Nanobody mutations at a helical site on a Tll0287-like protein

A helical surface that mixes hydrophobic side chains with glutamate, aspartate and lysine poses a chemical problem: a binder has to cover the nonpolar groups without leaving their charged neighbours short of water or a polar partner. Such a site lies on the target here, a Tll0287-like domain-containing protein from an unclassified Idiomarina. All structures and binding effects below come from prediction, and none is measured.

Target sequence: MRMLILMLVLLPIISYGAEENDRSNEDFRSAAMLLGVELKSVLMTTIQKDGYIKAVDVCNHEAPEIASKVTETTGLNVGRTSLRVRNPANSPTEEQKQVLREFETRWRTTQANPPETSYVDKEGNTVWMKAIVMQPQCVACHGANLAPALKKEILSRYPKDEAIDFQPGQLRGAFVVTSK

Starting nanobody (VHH): QVQLQESGGGLVQAGGSLRLSCAASGRTFGILAMGWFRQAPGKEREFVATIRVISGRTYYTDSVKGRFTISRDNAKNTVYLQMNSLKPDDTAVYYCAAAILTLDDYGSPREYDYWGQGTQVTVSS

In silico complex, binder last:
């Protein structure tokens, strides 16, 4: 009886104030999902129709346009980053690197849901990040054994590519959403 | 949370045209795609057309290719279905649908999370 009363006293804190933060996080999460699903759609459609080599070319040209369109549609600056990037333009800030390392630790210990967090950066912007976990379909382009012709095409577009040797279930990187 | 409102249905003679509209309201943030399905009496609901919000890519069922055009007004969260060269076989209730979570099989109704109440299109011979 005393334990039940203690639990009931602790529970009422949950509902006030959190709803406004949850709504803002829902917008960030929706914007990231919109980017992720649209990039996946372009990639998978191009692979199915034209193969992996053409997919590198199409994604190189279309990924920035898709990110720009998501930003226009949502009013949120949406992108992706990683500790090991294919495109140097996606290189993380020092604050983002710290988040990515924390995500690796949290993901390693739980692996229940990809971690996410938000913070206010040094310039006062709200930044939201969510881990991207390697899926089996990503192995052809980001795994350990890329086809030689595909590897050549990737390096022709991204000569400083670091986004290889990932295995399914590993942390690939993160979505980054910033309020403008 | 998302509400979809169709308009523009009606009665038209074979060979004629109609333009359907579907306005999305409510929590429209993050809609991946909007599209049209139709259901004739005694038949299952079938895919007609869909448009992806970000890329603008369009998909059509074979029986409407070249006759129907789907388009979107991003500023108004509204999609249109321009239906030309209408045939009696096009007679159906037309439903607007929106996908939020995923869209891997755009022809599958299960991929769409929100639906309108439908608008009747009747094509007389």
């Amino acid at each position: 009886m005393r334990m039940l009363i203690l639990m009931l006293v602790l529970l009422p804190i949950i509902s006030y104030g959190a709803e406004e933060n949850d709504r803002s996080n829902e917008d960030f999460r929706s914007a990231a999902m919109l980017l992720g699903v649209e990039l996946k759609s372009v990639l998978m459609t191009t692979i199915q129709k034209d193969g992996y080599i053409k997919a590198v070319d199409v994604c190189n040209h279309e990924a920035p346009e898709i990110a720009s369109k998501v930003t226009e549609t949502t009013g949120l600056n949406v992108g992706r980053t990683s500790l090991r990037v294919r495109n140097p333009a996606n290189s993380p800030t020092e604050e983002q690197k710290q988040v990515l390392r924390e995500f690796e630790t949290r993901w390693r210990t739980t692996q229940a849901n990809p971690p996410e967090t938000s913070y206010v950066d040094k310039e006062g912007n709200t930044v939201w990040m969510k881990a991207i976990v390697m899926q089996p379909q990503c192995v052809a382009c980001h795994g350990a054994n890329l086809a030689p012709a595909l590897k050549k095409e990737i390096l022709s577009r991204y000569p400083k590519d670091e986004a290889i040797d990932f295995q399914p279930g590993q942390l690939r990187g993160a979505f980054v959403v910033t309020s403008k | 949370q998302v509400q979809l409102q169709e308009s523009g249905g009606g009665l038209v003679q074979a060979g004629g045209s109609l333009r359907l509209s579907c306005a999305a309201s409510g929590r429209t943030f993050g809609i991946l795609a909007m599209g049209w399905f139709r259901q004739a009496p005694g038949k299952e609901r079938e895919f007609v057309a869909t448009i992806r919000v970000i890329s603008g890519r369009t998909y059509y069922t074979d029986s409407v290719k070249g006759r129907f055009t789907i388009s979107r007004d991003n500023a108004k969260n509204t999609v249109y279905l321009q239906m030309n060269s209408l045939k009696p076989d096009d007679t159906a209730v037309y439903y607007c649908a929106a996908a939020i979570l995923t869209l891997d099989d755009y022809g599958s109704p299960r991929e769409y999370d929100y639906w309108g109440q439908g608008t009747q299109v009747t094509v007389s011979s």

Residues are numbered sequentially along each chain, not by an antibody scheme. At the start, binder R27 in the CDR1 loop forms salt bridges with target E26 and D27, while binder F29 and L32 make packing contacts. In CDR2, binder R52 pairs with target E38, and binder I54 rests against target L34, E38, K69, V70 and T73. Each round mutates the best binder so far, the incumbent, and is judged against it.

Round 1. F29→L in CDR1 with L101→T in CDR3 is predicted to be helpful, and both mutations are carried forward. The phenylalanine lies against target D27, S30, A31, T74 and L76, whereas the smaller leucine keeps D27, S30 and T74. Binder position 101 goes from grazing target M33 and V37 to grazing only V37. These contacts do not explain the gain, and neither mutation can be credited alone.

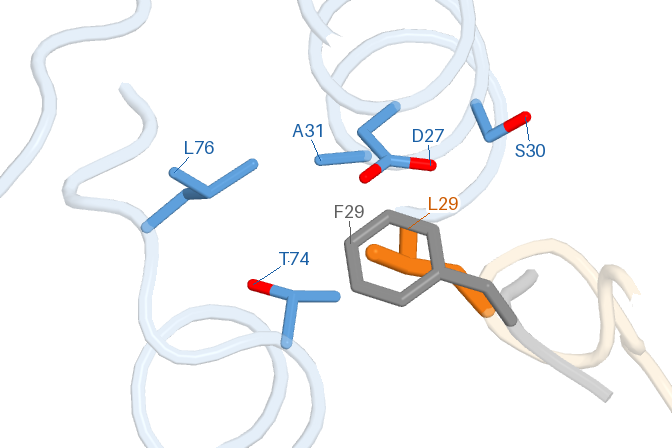
F29→L beside target D27, S30, A31, T74 and L76, with the old side chain gray, the new one orange and target residues blue. Only one of the repeated predictions is pictured each time, with dashes for its possible hydrogen bonds; only those that persist from model to model count as bonds in the text.

Round 2. With L29→K and R52→K, predicted binding is much weaker. The incumbent sets L29 against target D27, S30 and T74 and pairs R52 with target E38, but the variant cannot be placed reliably. Lysine may be a poor substitute at either position or at both.

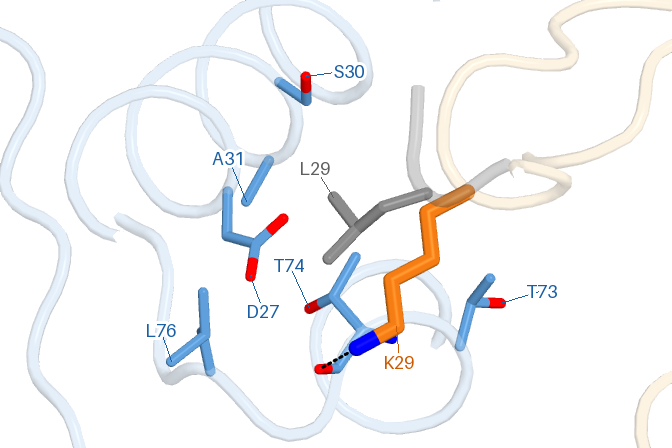
L29→K near target D27, S30, A31, T73, T74 and L76.

Round 3. The CDR2 pair V53→I and I54→Q makes the nanobody far less likely to bind, by the model. Binder V53 only brushes target T73, while I54 sits among target L34, V70 and their neighbours. No dependable binding geometry emerges, plausibly because a polar amide replaces the well-packed isoleucine, although the two mutations are not separated.

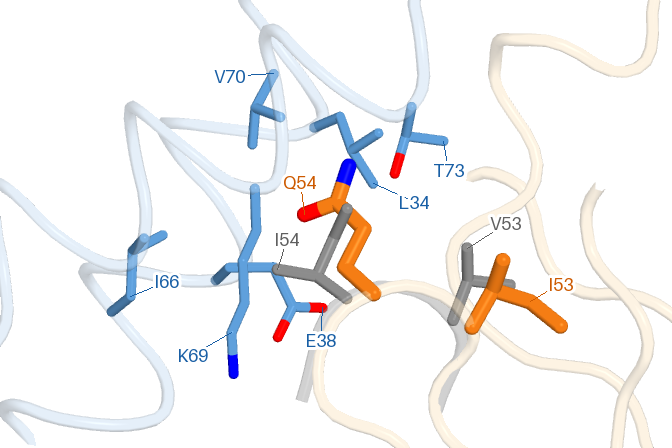
V53→I and I54→Q laid onto the earlier design's pose, near target L34, E38, V70 and T73.

Round 4. S55→T in CDR2 strengthens the modelled interaction and joins the incumbent. Serine makes glancing contact with target E38 and K69, and threonine with E38 alone. The added methyl group might steady the loop, but the contacts themselves offer no explanation.

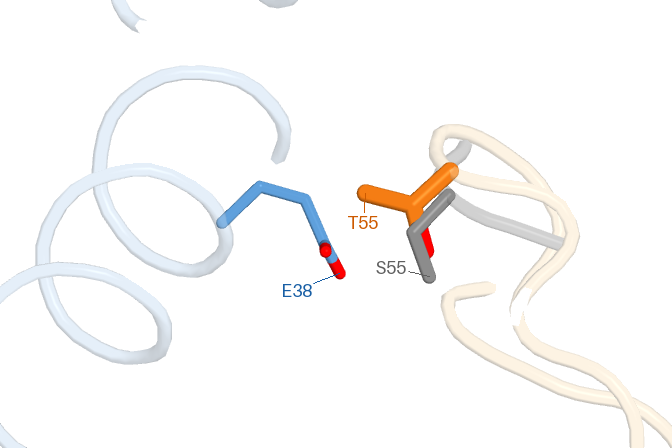
S55→T beside target E38.

Round 5. The R52→G variant is expected to be a much weaker binder. Glycine gives up the salt bridge to target E38, and binder L29 loses target S30 and A31, both of which it touches in the current incumbent. Binder T55 gains a hydrogen bond and packing with target E38, and binder D104 a salt bridge to target K40, but these apparently cannot make up for the missing side chain.

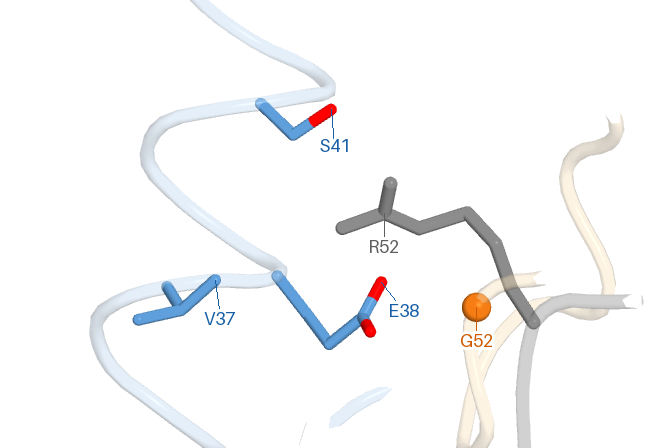
R52→G with target V37, E38 and S41.

Round 6. L32→E in CDR1 is predicted to be very harmful. Leucine covers the hydrophobic target residues L34 and V37. Glutamate keeps only V37 and brings its negative charge close to target E38, so repulsion probably compounds the loss of packing. Binder L29 also loses target A31.

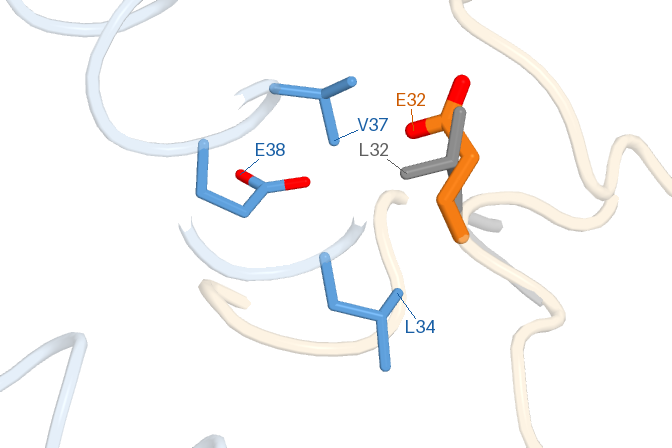
L32→E with target L34, V37 and E38.

Round 7. After L32→Y, predicted binding is weaker. Tyrosine meets target L34 and V37 just as leucine does, so no lost partner accounts for the decline. Its larger, flat ring may fit this patch less well.

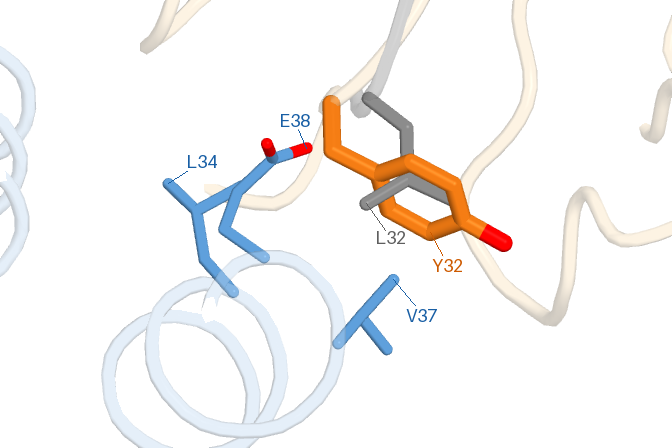
L32→Y beside target L34, V37 and E38.

Round 8. When L32→Y is combined with T101→Y, the modelled interaction gets much weaker. Yet contacts are added: binder Y32 reaches target E38 as well as L34 and V37, and binder R52 hydrogen-bonds to target S41. Where T101 grazes target V37, Y101 lies against target S30 and M33 and hydrogen-bonds to S30. Since the drop exceeds that for L32→Y alone, Y101 probably adds a cost that the contacts do not reveal.

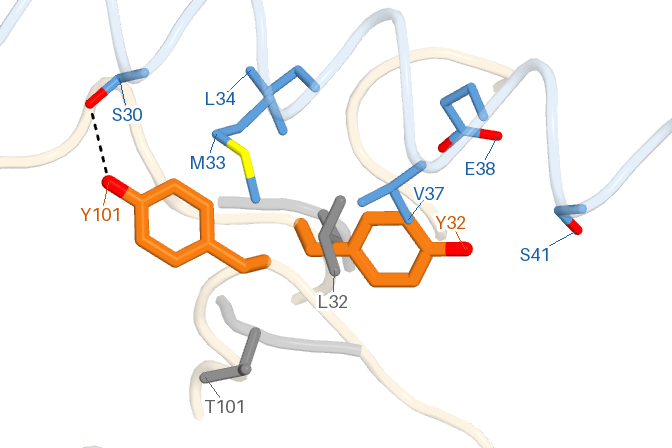
L32→Y and T101→Y with target S30, M33, L34, V37, E38 and S41.

Round 9. T101→S is predicted to be harmless, with no clear benefit, and the incumbent keeps threonine. Both side chains only skim target V37, which suggests that the methyl group matters little at this edge of the interface.

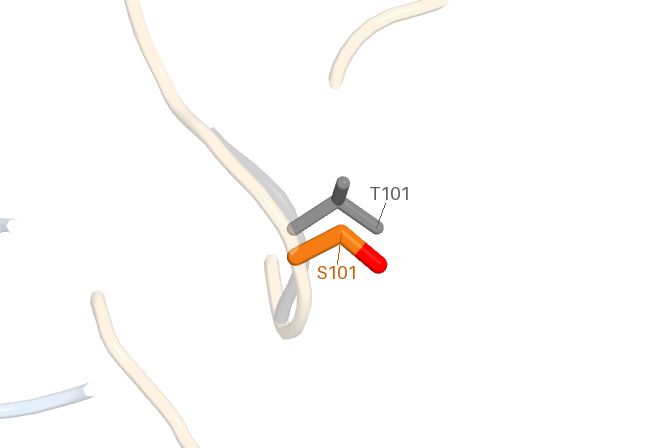
T101→S, with no target residue close enough to be drawn.

Round 10. A nanobody carrying R52→N and I54→Q is far less likely to bind, by the model. The mutations remove the arginine that pairs with target E38 and the isoleucine that covers target L34 and V70. The resulting complex is too uncertain to assign contacts, and the loss cannot be divided between the two changes.

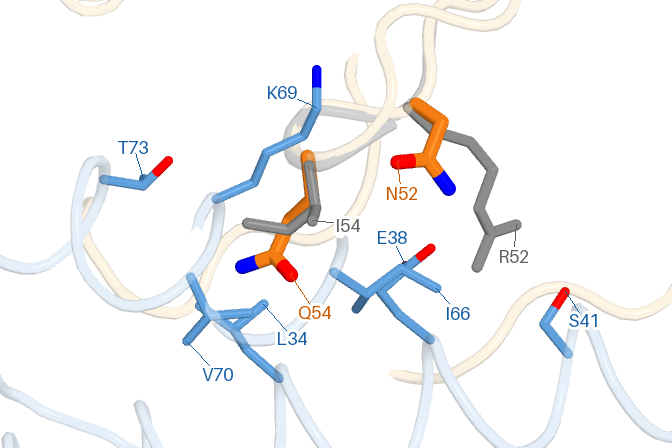
R52→N and I54→Q laid onto the earlier design's pose, near target L34, E38, S41 and V70.

Round 11. I54→N makes predicted binding much weaker. Isoleucine fits against target L34, E38, K69, V70 and T73, whereas the asparagine variant finds no convincing placement. This single change suggests that the spot needs a nonpolar side chain, and that I54→Q could account for much of the loss in rounds 3 and 10.

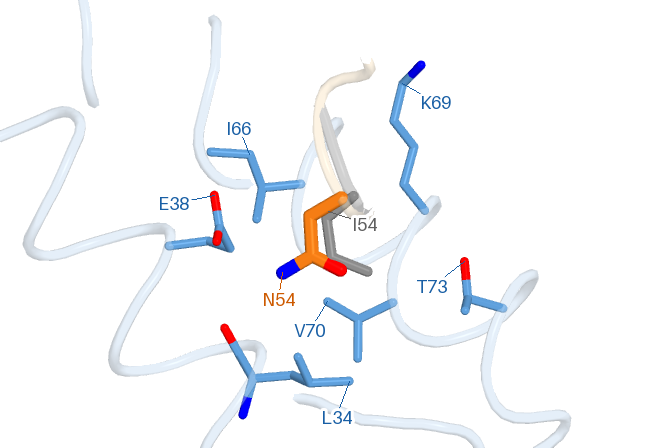
I54→N laid onto the earlier design's pose, among target L34, E38, I66, K69, V70 and T73.

Round 12. R52→T together with I54→Q is predicted to be strongly harmful. The side chains that pair with target E38 and cover target L34 and V70 are again replaced, and the binding orientation is again unresolved. Glutamine at binder position 54 is the common suspect, though threonine may contribute.

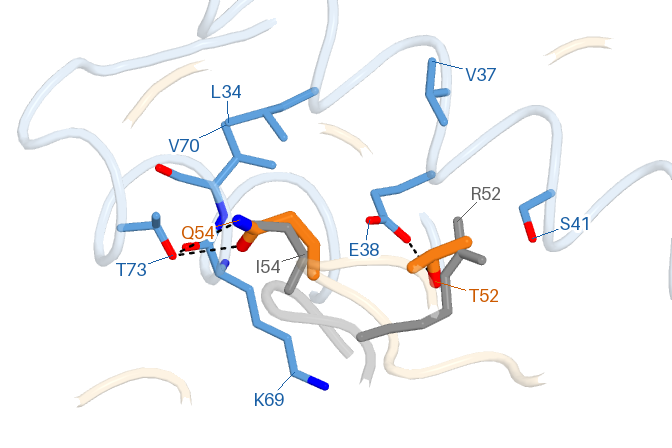
R52→T and I54→Q with target L34, V37, E38, S41, K69, V70 and T73.

Round 13. With I54→L, the modelled interaction gets much weaker. Leucine retains target E38, K69 and V70 but loses L34 and T73, and binder L29 parts from target A31. As the two isomers are similarly hydrophobic, shape appears to matter too, with isoleucine's branch next to the backbone giving the closer fit.

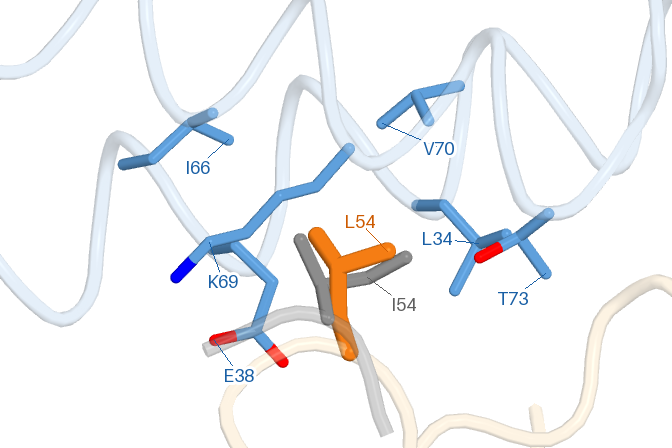
I54→L among target L34, E38, I66, K69, V70 and T73.

Round 14. R27→E in CDR1 is expected to give a weaker binder. Arginine forms salt bridges with target E26 and D27, while glutamate holds no lasting contact, consistent with an acidic patch that prefers a positive partner. Binder L29 again loses target A31.

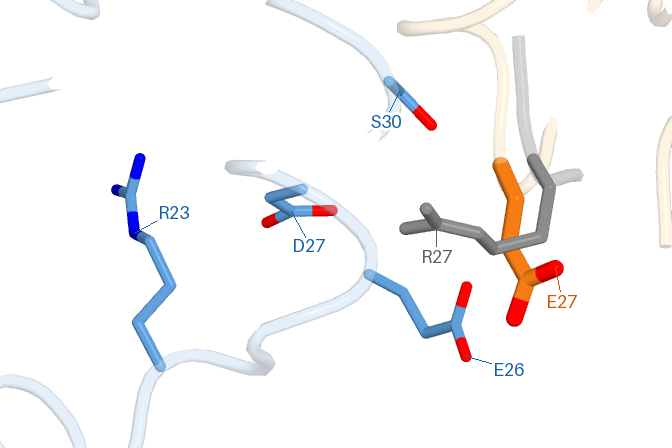
R27→E near target R23, E26, D27 and S30.

Round 15. With R52→L, predicted binding is stronger, and the variant becomes the incumbent. Leucine trades the salt bridge for packing against target V37 and E38, and the backbone of binder V53 and I54 now hydrogen-bonds to E38. Binder L32 shifts from target V37 to M33, and binder L29 loses target S30 and A31. The salt bridge thus seems dispensable when the carboxylate has other partners and position 52 supplies nonpolar bulk, which glycine cannot.

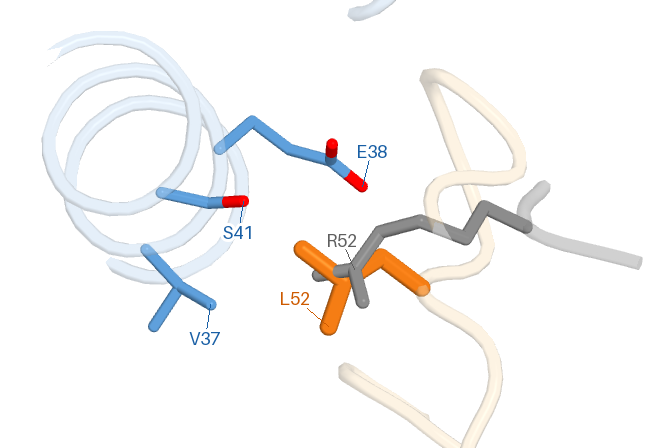
R52→L with target V37, E38 and S41.

Round 16. I54→N, now alongside L52, is predicted to be very harmful. In this incumbent, I54 both fills the space by target L34 and V70 and makes a backbone hydrogen bond to target E38. Asparagine has the same backbone, yet no trustworthy complex results, which points again to the side chain.

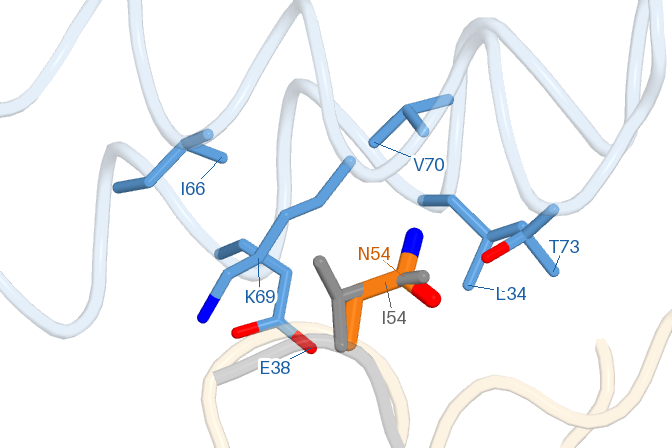
I54→N laid onto the earlier design's pose, near target L34, E38, K69 and V70.

Round 17. I54→D leaves the nanobody far less likely to bind, by the model. The variant has no well-defined position on the target. Aspartate presumably forfeits isoleucine's hydrophobic contacts with target L34 and V70 and would put a negative charge beside target E38.

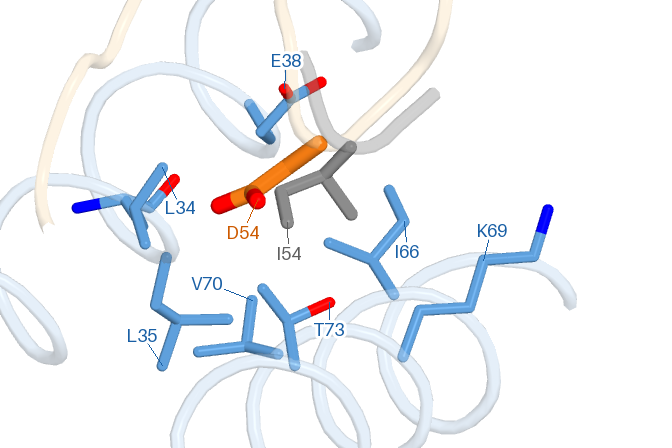
I54→D laid onto the earlier design's pose, near target L34, L35, E38, K69 and V70.

The best design overall is the incumbent from round 15, carrying F29→L, R52→L, S55→T and L101→T. It is expected to be a much stronger binder than the starting nanobody, and its interface is predicted with confidence.

Final nanobody: QVQLQESGGGLVQAGGSLRLSCAASGRTLGILAMGWFRQAPGKEREFVATILVITGRTYYTDSVKGRFTISRDNAKNTVYLQMNSLKPDDTAVYYCAAAITTLDDYGSPREYDYWGQGTQVTVSS

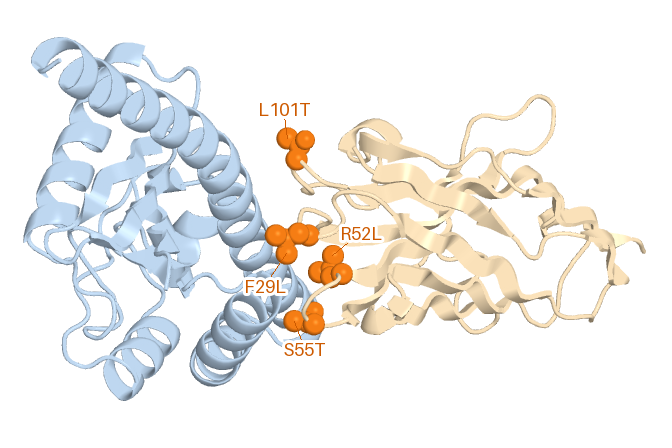
The whole final complex, with the target pale blue, the binder pale orange and the side chains that differ from the start as orange spheres.

The predictions favor an interface centred on CDR2. Binder position 54 calls for isoleucine, seated against target L34, E38, K69, V70 and T73. At position 52, leucine against target V37 and E38 does better than arginine, with E38 taking hydrogen bonds from the binder backbone at 53 to 55 and from the T55 side chain. That threonine, preferred to serine, also touches target I66.

In CDR1, the predictions favor a positive R27 by target E26 and D27 and an aliphatic L32 on target M33 and L34. Binder L29 touches target T74, though its own benefit is not isolated, and a small threonine or serine serves at CDR3 position 101. Further modelled contacts remain untested by mutation: binder R57 with target V42 and E62, binder Y59 with target S41, binder L103 with target V37, and binder D104 with target K40.

The modelled results argue against polar or acidic side chains, and even leucine, at binder position 54. They also disfavor glycine at 52, glutamate at 27 or 32, and tyrosine at 32, especially with another at 101. This site appears to reward closely fitting aliphatic side chains and well-partnered acidic groups more than added contacts alone.